Mutating a nanobody against the curli assembly protein CsgC

The target is CsgC from Pollutimonas: MVADSNIQVWLETFAKAQPAVVVPYVRSSADTTLRYKVRTVKKSDTGKTVIGQGGVVTVLANVPAALSHMSLSRTPNDECEIDLVLSEAGAADRNYHFKCPD

The starting nanobody, numbered sequentially along its chain: QVQLVESGGGLVQAGDSLRVSCAGSGFTFYELSLGWFRQAPGKEREFVASILPAGYTDYADSVRGRFTISRDNAESMMYLQMNSLKPEDTAVYYCAARRFGNGVVGDERYYDYWGQGTQVTVSS

The predicted pose of the binder on its target:
Amino acid sequence: MVADSNIQVWLETFAKAQPAVVVPYVRSSADTTLRYKVRTVKKSDTGKTVIGQGGVVTVLANVPAALSHMSLSRTPNDECEIDLVLSEAGAADRNYHFKCPD
Amino acid sequence: QVQLVESGGGLVQAGDSLRVSCAGSGFTFYELSLGWFRQAPGKEREFVASILPAGYTDYADSVRGRFTISRDNAESMMYLQMNSLKPEDTAVYYCAARRFGNGVVGDERYYDYWGQGTQVTVSS
């Protein structure tokens, strides 16, 4: 079984965009190909909205790579979270959770 | 230790172009989130432009269409090409950087490394 890569994930936020834009980034210690799924989950008094995107990215060792960007519309009092799943051949899925940037 | 040094500032006339540069040292440049900020006398420092590791760019509305940010990772350089300069572009221009991690593009509180600034003066 192939050992997992050491992977780091973070969000870059363009808060001045209208609507705000968030770009998830990934960095891997080794060359790898990752499948990803990004979900934005918003909850309010009136319901729940889920927006999803996915794709494949080739990541060179130690070189940050951008995933699909997201536009975020927020109202006060909404709960908003971003879920990211990374899939690498021969490794268990990696799950990441973020609160939406304000 | 990251060090950033700006250069290329000067006195120009309205309508002119000028390119300012930022030289980086002390680590791997391609992993940095980079930006330009500026501060006019008596004003708060404001965002000008940003360029992320994968080449995503953003600009303040006041400079969009006139300024172009770029980076050369092999030479550890960031540039700001400023066209159609106006007197209101007069400011000290700072390059700024941070390593990867959660951040807000254009919010100076997320940038840990700063240059000394280079003066750009645009006369009418």
């Amino acid at each position: 079984m192939v050992a997992d890569s050491n992977i780091q994930v973070w969000l870059e936020t363009f808060a001045k965009a209208q609507p705000a834009v968030v770009v998830p980034y990934v960095r891997s210690s080794a060359d790898t190909t990752l499948r990803y799924k990004v979900r934005t989950v918003k909850k309010s008094d009136t319901g729940k909205t889920v927006i999803g995107q996915g794709g494949v990215v080739t990541v060179l060792a130690n070189v940050p790579a951008a995933l699909s960007h997201m536009s975020l519309s927020r109202t006060p009092n909404d709960e908003c979270e971003i879920d990211l799943v990374l899939s690498e051949a021969g490794a268990a899925d990696r799950n990441y959770h973020f609160k939406c940037p304000d | 230790q990251v060090q950033l040094v700006e250069s290329g500032g000067g006195l120009v006339q309205a309508g002119d172009s000028l390119r300012v540069s930022c030289a980086g040292s002390g680590f791997t440049f391609y992993e940095l989130s980079l930006g330009w900020f500026r501060q006019a006398p008596g004003k708060e420092r404001e965002f000008v432009a940003s360029i992320l590791p994968a080449g995503y760019t953003d600009y303040a509305d006041s400079v969009r269409g006139r300024f172009t940010i770029s980076r050369d990772n092999a030479e550890s350089m960031m540039y700001l090409q400023m066209n159609s300069l106006k007197p209101e572009d007069t400011a000290v221009y700072y390059c700024a950087a941070r390593r990867f991690g959660n951040g807000v593009v254009g919010d100076e509180r997320y940038y840990d490394y700063w240059g000394q600034g280079t003066q750009v003066t645009v006369s009418s």

Nothing here has been assayed; all structures and effects on binding are model predictions.

1. With lysine in place of the nanobody's Tyr30, predicted target engagement is greatly reduced relative to the starting design. The tyrosine, in CDR1, lies against the target's Val63 and Pro64, while the mutant cannot be placed reliably at all. A flexible, charged side chain is probably a poor substitute for a ring on this nonpolar loop.

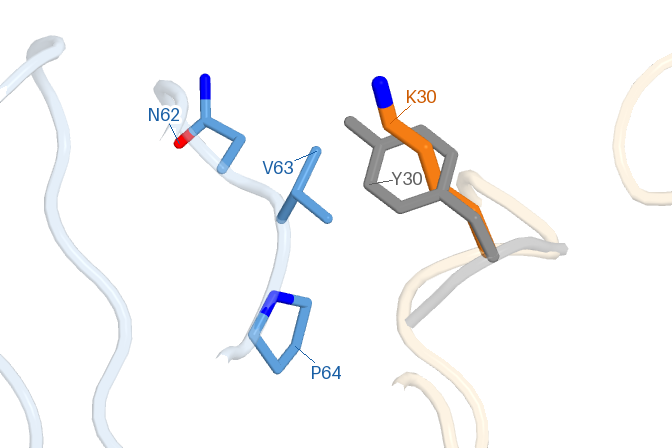
Lysine in place of Tyr30 near the target's Asn62, Val63 and Pro64, with the old side chain gray, the new one orange and target residues blue. These views use one predicted model apiece and draw its polar contacts as dashes; the text goes by what most predictions agree on, which may be fewer bonds.

2. The mutant with threonine in place of Ser50 looks, in the model, like neither a better nor a worse binder. This CDR2 serine only grazes the target's Phe14, and threonine makes no consistent contact, so little seems to be at stake. The nanobody's Tyr30 also slips off the target's Pro64. The starting sequence remains the working design.

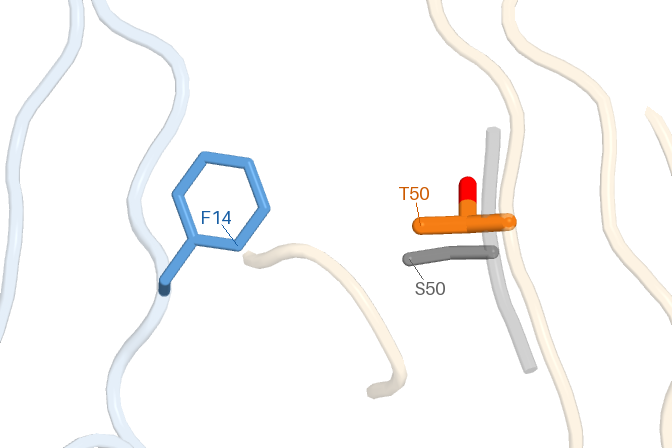
Threonine in place of Ser50, with the target's Phe14.

3. With alanine in place of Leu52, the complex is predicted to form far less readily. The leucine, in CDR2, nestles against the target's Glu12, Phe14 and Tyr25. The mutant has no trustworthy binding geometry, presumably because a methyl group cannot fill that space.

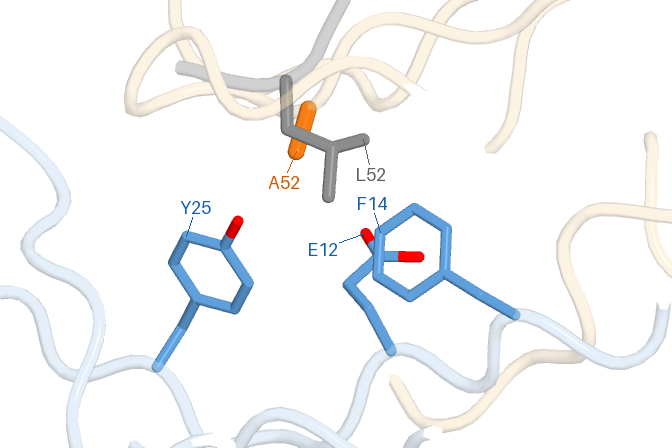
Alanine in place of Leu52, with the target's Glu12, Phe14 and Tyr25.

4. Incorporating phenylalanine in place of Tyr56 is expected to reduce affinity. This CDR2 ring keeps the target's Ala66 but trades Val23 for His69, while the nanobody's Tyr30 picks up the target's Asn62. The hydroxyl may help position the ring, although no hydrogen bond from it is seen.

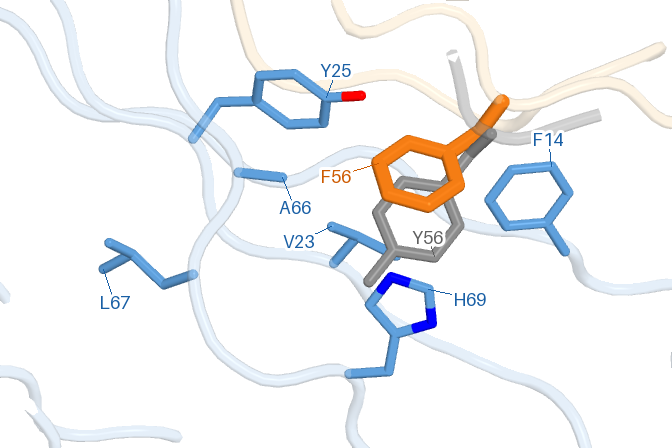
Phenylalanine in place of Tyr56, with target residues including Val23, Ala66 and His69.

5. The mutant with alanine in place of Gly103 is predicted to perform better than the working design. Both residues make the same backbone hydrogen bonds from CDR3 to the target's Leu11 and Thr13, so the contacts don't explain the gain. Alanine may restrict the loop's freedom, making it cheaper to pair with the target strand. This mutant becomes the working design.

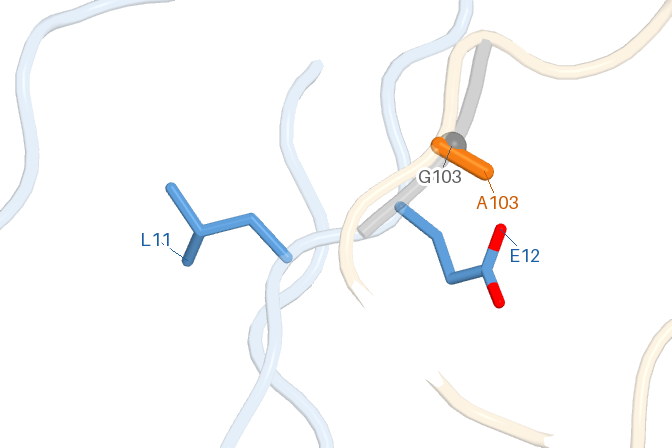
Alanine in place of Gly103, with the target's Leu11 and Glu12.

6. The modelled effect of isoleucine in place of Pro53 is a large drop in engagement. The proline touches the target's Pro64 and hydrogen-bonds through its backbone to the target's Tyr25, whereas the mutant's placement is uncertain. Proline's compact, rigid ring probably shapes CDR2 for this surface.

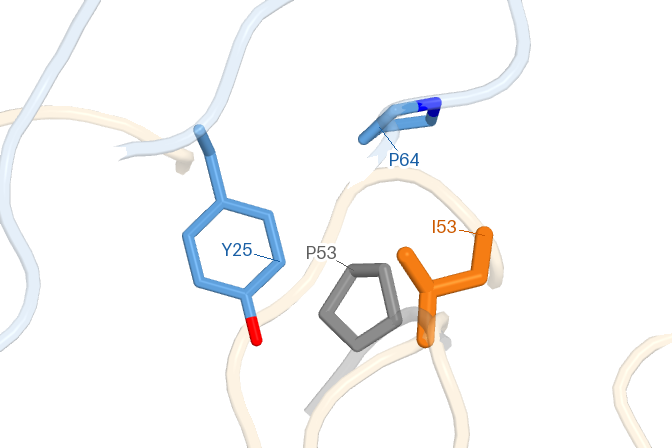
Isoleucine in place of Pro53, with the target's Tyr25 and Pro64.

7. The mutant with asparagine in place of Leu52 looks like a worse binder in the prediction. Asparagine hydrogen-bonds to the target's Glu12 and Tyr25 but gives up Phe14. The nanobody's Tyr30 also loses the target's Val63, and its Pro53 loses the bond to Tyr25. The new polar contacts apparently don't repay the lost nonpolar packing.

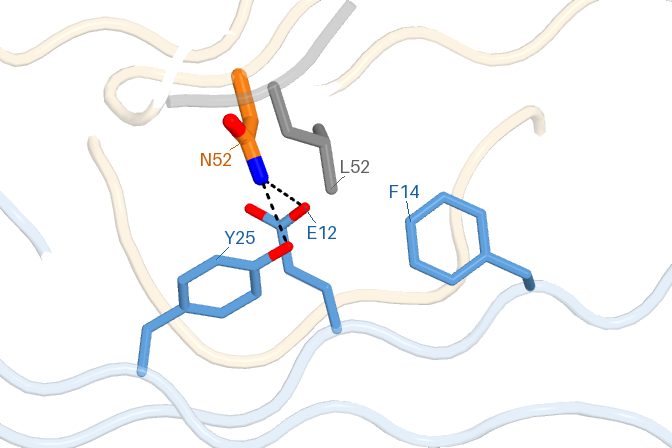
Asparagine in place of Leu52, with the target's Glu12, Phe14 and Tyr25.

8. With tyrosine in place of Leu52, the modelled complex forms much less readily. Leucine's fit among the target's Glu12, Phe14 and Tyr25 gives way to no dependable arrangement. Since smaller and more polar residues also fare poorly, this spot seems to need a medium-sized hydrophobe.

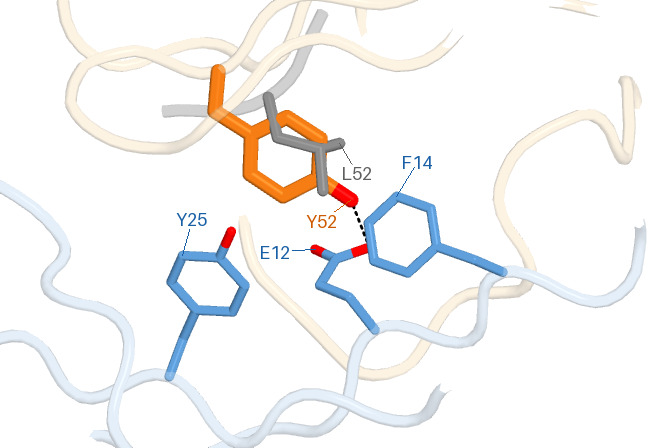
Tyrosine in place of Leu52, with the target's Glu12, Phe14 and Tyr25.

9. Incorporating proline in place of Phe100 is predicted to boost affinity. The phenylalanine, in CDR3, reaches the target's Gln8, Trp10 and Arg27, while proline keeps only Trp10. Proline often stacks well on tryptophan and also restrains the backbone, which may outweigh the lost surface. The working design now carries Pro100 and Ala103.

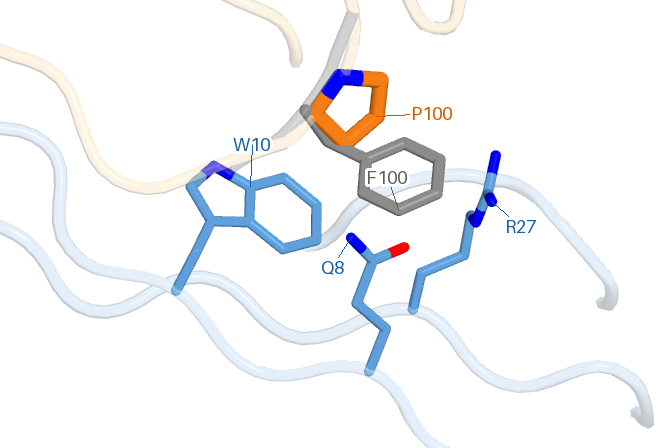
Proline in place of Phe100, with the target's Gln8, Trp10 and Arg27.

10. The mutant with valine in place of Asp58 performs worse than the working design in the model. Both side chains rest against the target's Phe14 from CDR2, so the contacts offer no explanation. A greasier residue beside an aromatic ring is not automatically an improvement.

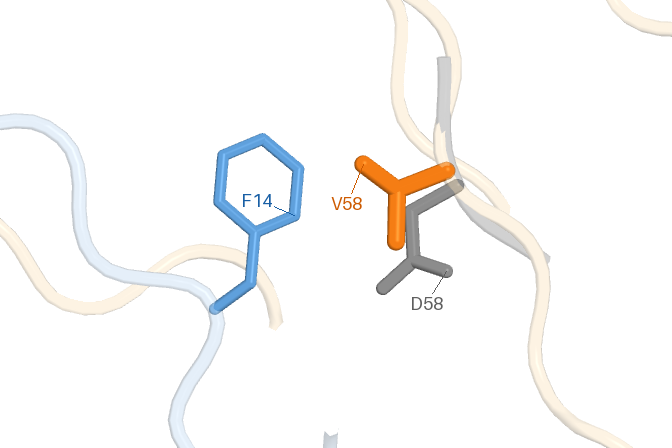
Valine in place of Asp58, with the target's Phe14.

11. With phenylalanine in place of Gly101, computed engagement falls sharply. Before and after, this CDR3 position only brushes the target's Trp10, Leu11 and Glu12, which doesn't account for the drop. The loop may need glycine's backbone freedom here.

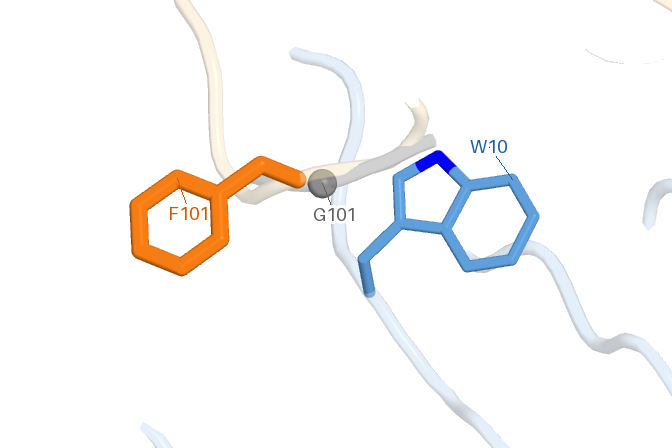
Phenylalanine in place of Gly101, with the target's Trp10.

12. The mutant with lysine in place of Arg98 is predicted to bind about as well as the working design. Either residue forms a salt bridge from CDR3 to the target's Glu12, suggesting that the positive charge matters more than its shape. Arginine stays.

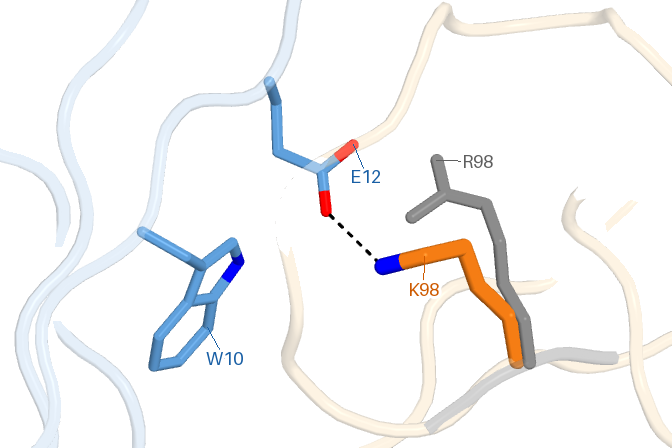
Lysine in place of Arg98, with the target's Trp10 and Glu12.

13. With threonine in place of Pro100, the complex is expected to form far less readily. Threonine still touches the target's Trp10, but the nanobody's Asn102 no longer does. The nanobody's Pro53 also loses its bond to the target's Tyr25, while its Ala54 gains contact with that ring. Proline may have been holding the loop in shape.

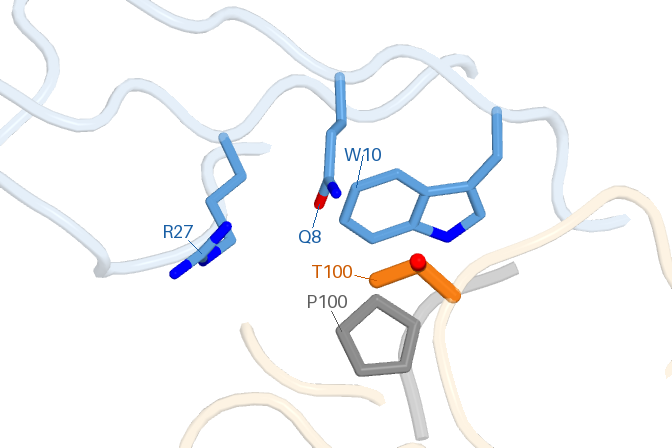
Threonine in place of Pro100, with the target's Gln8, Trp10 and Arg27.

14. Incorporating aspartate in place of Tyr30 is predicted to cut affinity severely. The tyrosine covers the target's Asn62, Val63 and Pro64, while aspartate finds no lasting partner. The nanobody's Glu31 leaves the target's Pro64, its Pro53 stops packing against Tyr25, and its Tyr56 shifts from Phe14 to Tyr25. With either charge disfavored, position 30 appears to need a broad, neutral side chain.

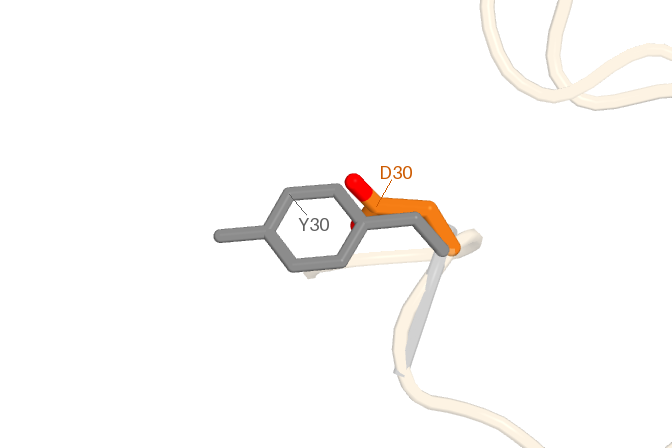
Aspartate in place of Tyr30, with the old binder laid onto the new pose and no target residue near enough to draw.

15. The mutant with tryptophan in place of Ala54 is computed to perform far worse than the working design. This CDR2 alanine just skims the target's Tyr25 and Ala66, whereas tryptophan presses against Trp10, Tyr25 and Pro64. The bulk seems to displace its neighbors: the nanobody's Tyr30, Glu31 and Pro53 lose their holds on the target's Val63, Pro64 and Tyr25 hydrogen bond, respectively.

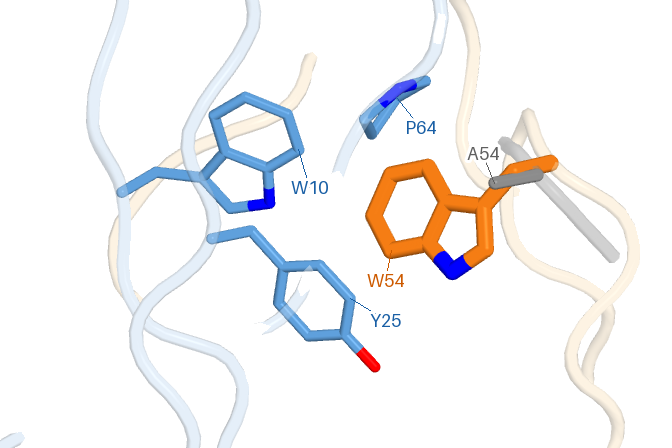
Tryptophan in place of Ala54, with the old binder laid onto the new pose and the target's Trp10, Tyr25 and Pro64 shown.

16. The predicted effect of alanine in place of Pro100 is much weaker engagement. Contact with the target's Trp10 survives, but the nanobody's Glu31 and Tyr56 come away from the target's Pro64 and Phe14. Every residue tried here touches Trp10, so proline's advantage probably comes from its ring rather than from small size alone.

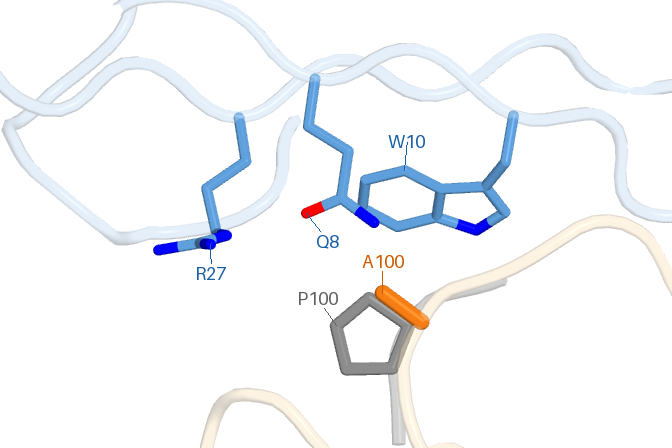
Alanine in place of Pro100, with the target's Gln8, Trp10 and Arg27.

17. The mutant with phenylalanine in place of Pro53 looks like a far worse binder in the model. It still packs against the target's Tyr25 and Pro64 and adds Trp10, but the backbone bond to Tyr25 goes. The nanobody's Ser33 loses its hydrogen bond to the target's Glu12, and its Glu31 and Tyr56 lose Pro64 and Val23. As with isoleucine, a larger hydrophobe seems unable to reproduce proline's fit.

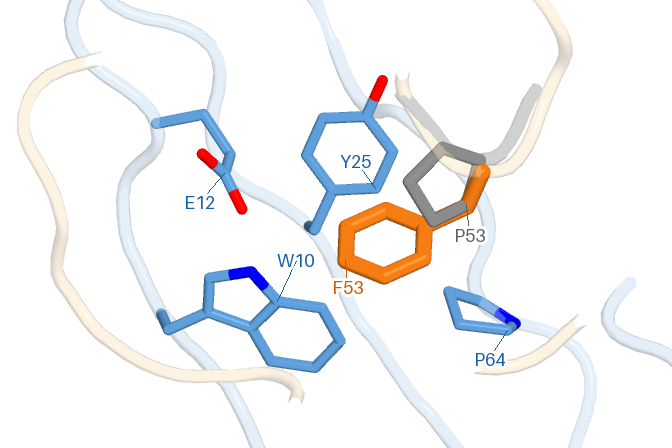
Phenylalanine in place of Pro53, with the target's Trp10, Glu12, Tyr25 and Pro64.

18. With asparagine in place of Leu52, now alongside Pro100, the complex is predicted to form far less readily. Asparagine again hydrogen-bonds to the target's Glu12 and Tyr25, but it packs only against Tyr25, abandoning Phe14. The nanobody's Tyr30 and Glu31 lose the target's Val63 and Pro64, and its Pro53 loses the Tyr25 bond. This mutation is disfavored in both backgrounds, so leucine stays.

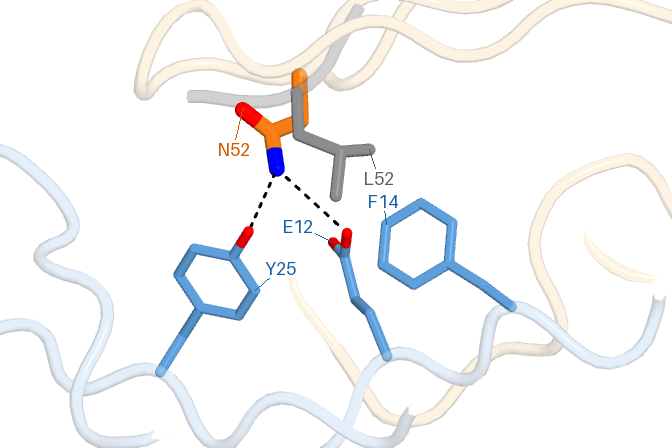
Asparagine in place of Leu52, with the target's Glu12, Phe14 and Tyr25.

The best design has proline in place of Phe100 and alanine in place of Gly103. Its interface is modelled with confidence, and it is predicted to bind far better than the start: QVQLVESGGGLVQAGDSLRVSCAGSGFTFYELSLGWFRQAPGKEREFVASILPAGYTDYADSVRGRFTISRDNAESMMYLQMNSLKPEDTAVYYCAARRPGNAVVGDERYYDYWGQGTQVTVSS

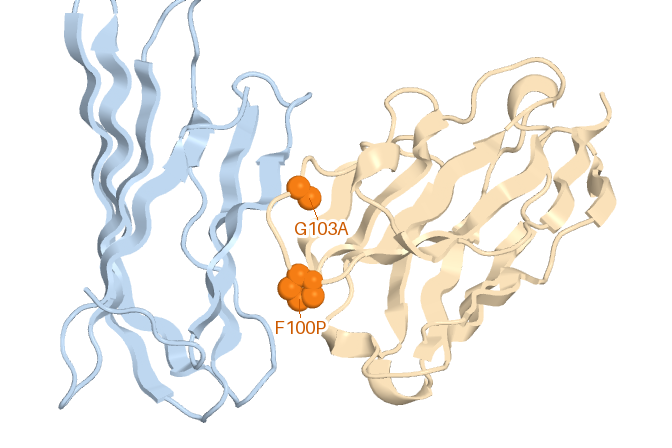
The whole final complex, with the target pale blue, the nanobody pale orange and the mutated side chains as orange spheres.

For this target, the predictions favor a CDR3 whose backbone pairs with CsgC's Leu11 and Thr13, through nanobody residues 102, 103 and 105. That loop does best with proline at 100 against the target's Trp10, glycine at 101 and alanine at 103. Arginine or lysine at 98 serves to meet the target's Glu12.

In CDR2, they favor leucine at 52 against the target's Phe14 and Tyr25, proline at 53, a small residue at 54, tyrosine at 56 and aspartate at 58. In CDR1, they favor tyrosine at 30 over the target's Val63 and Pro64. The nanobody's Glu31 salt bridge to the target's Arg27 and its Ser33 hydrogen bond to Glu12 are also part of the final interface, though neither position was varied.

The changes to avoid, on these predictions, are charge at 30, a smaller, larger or polar residue at 52, added bulk at 53, 54 or 101, and threonine or alanine at 100. Extra contacts or hydrogen bonds are not favored when they come at the cost of the surrounding fit.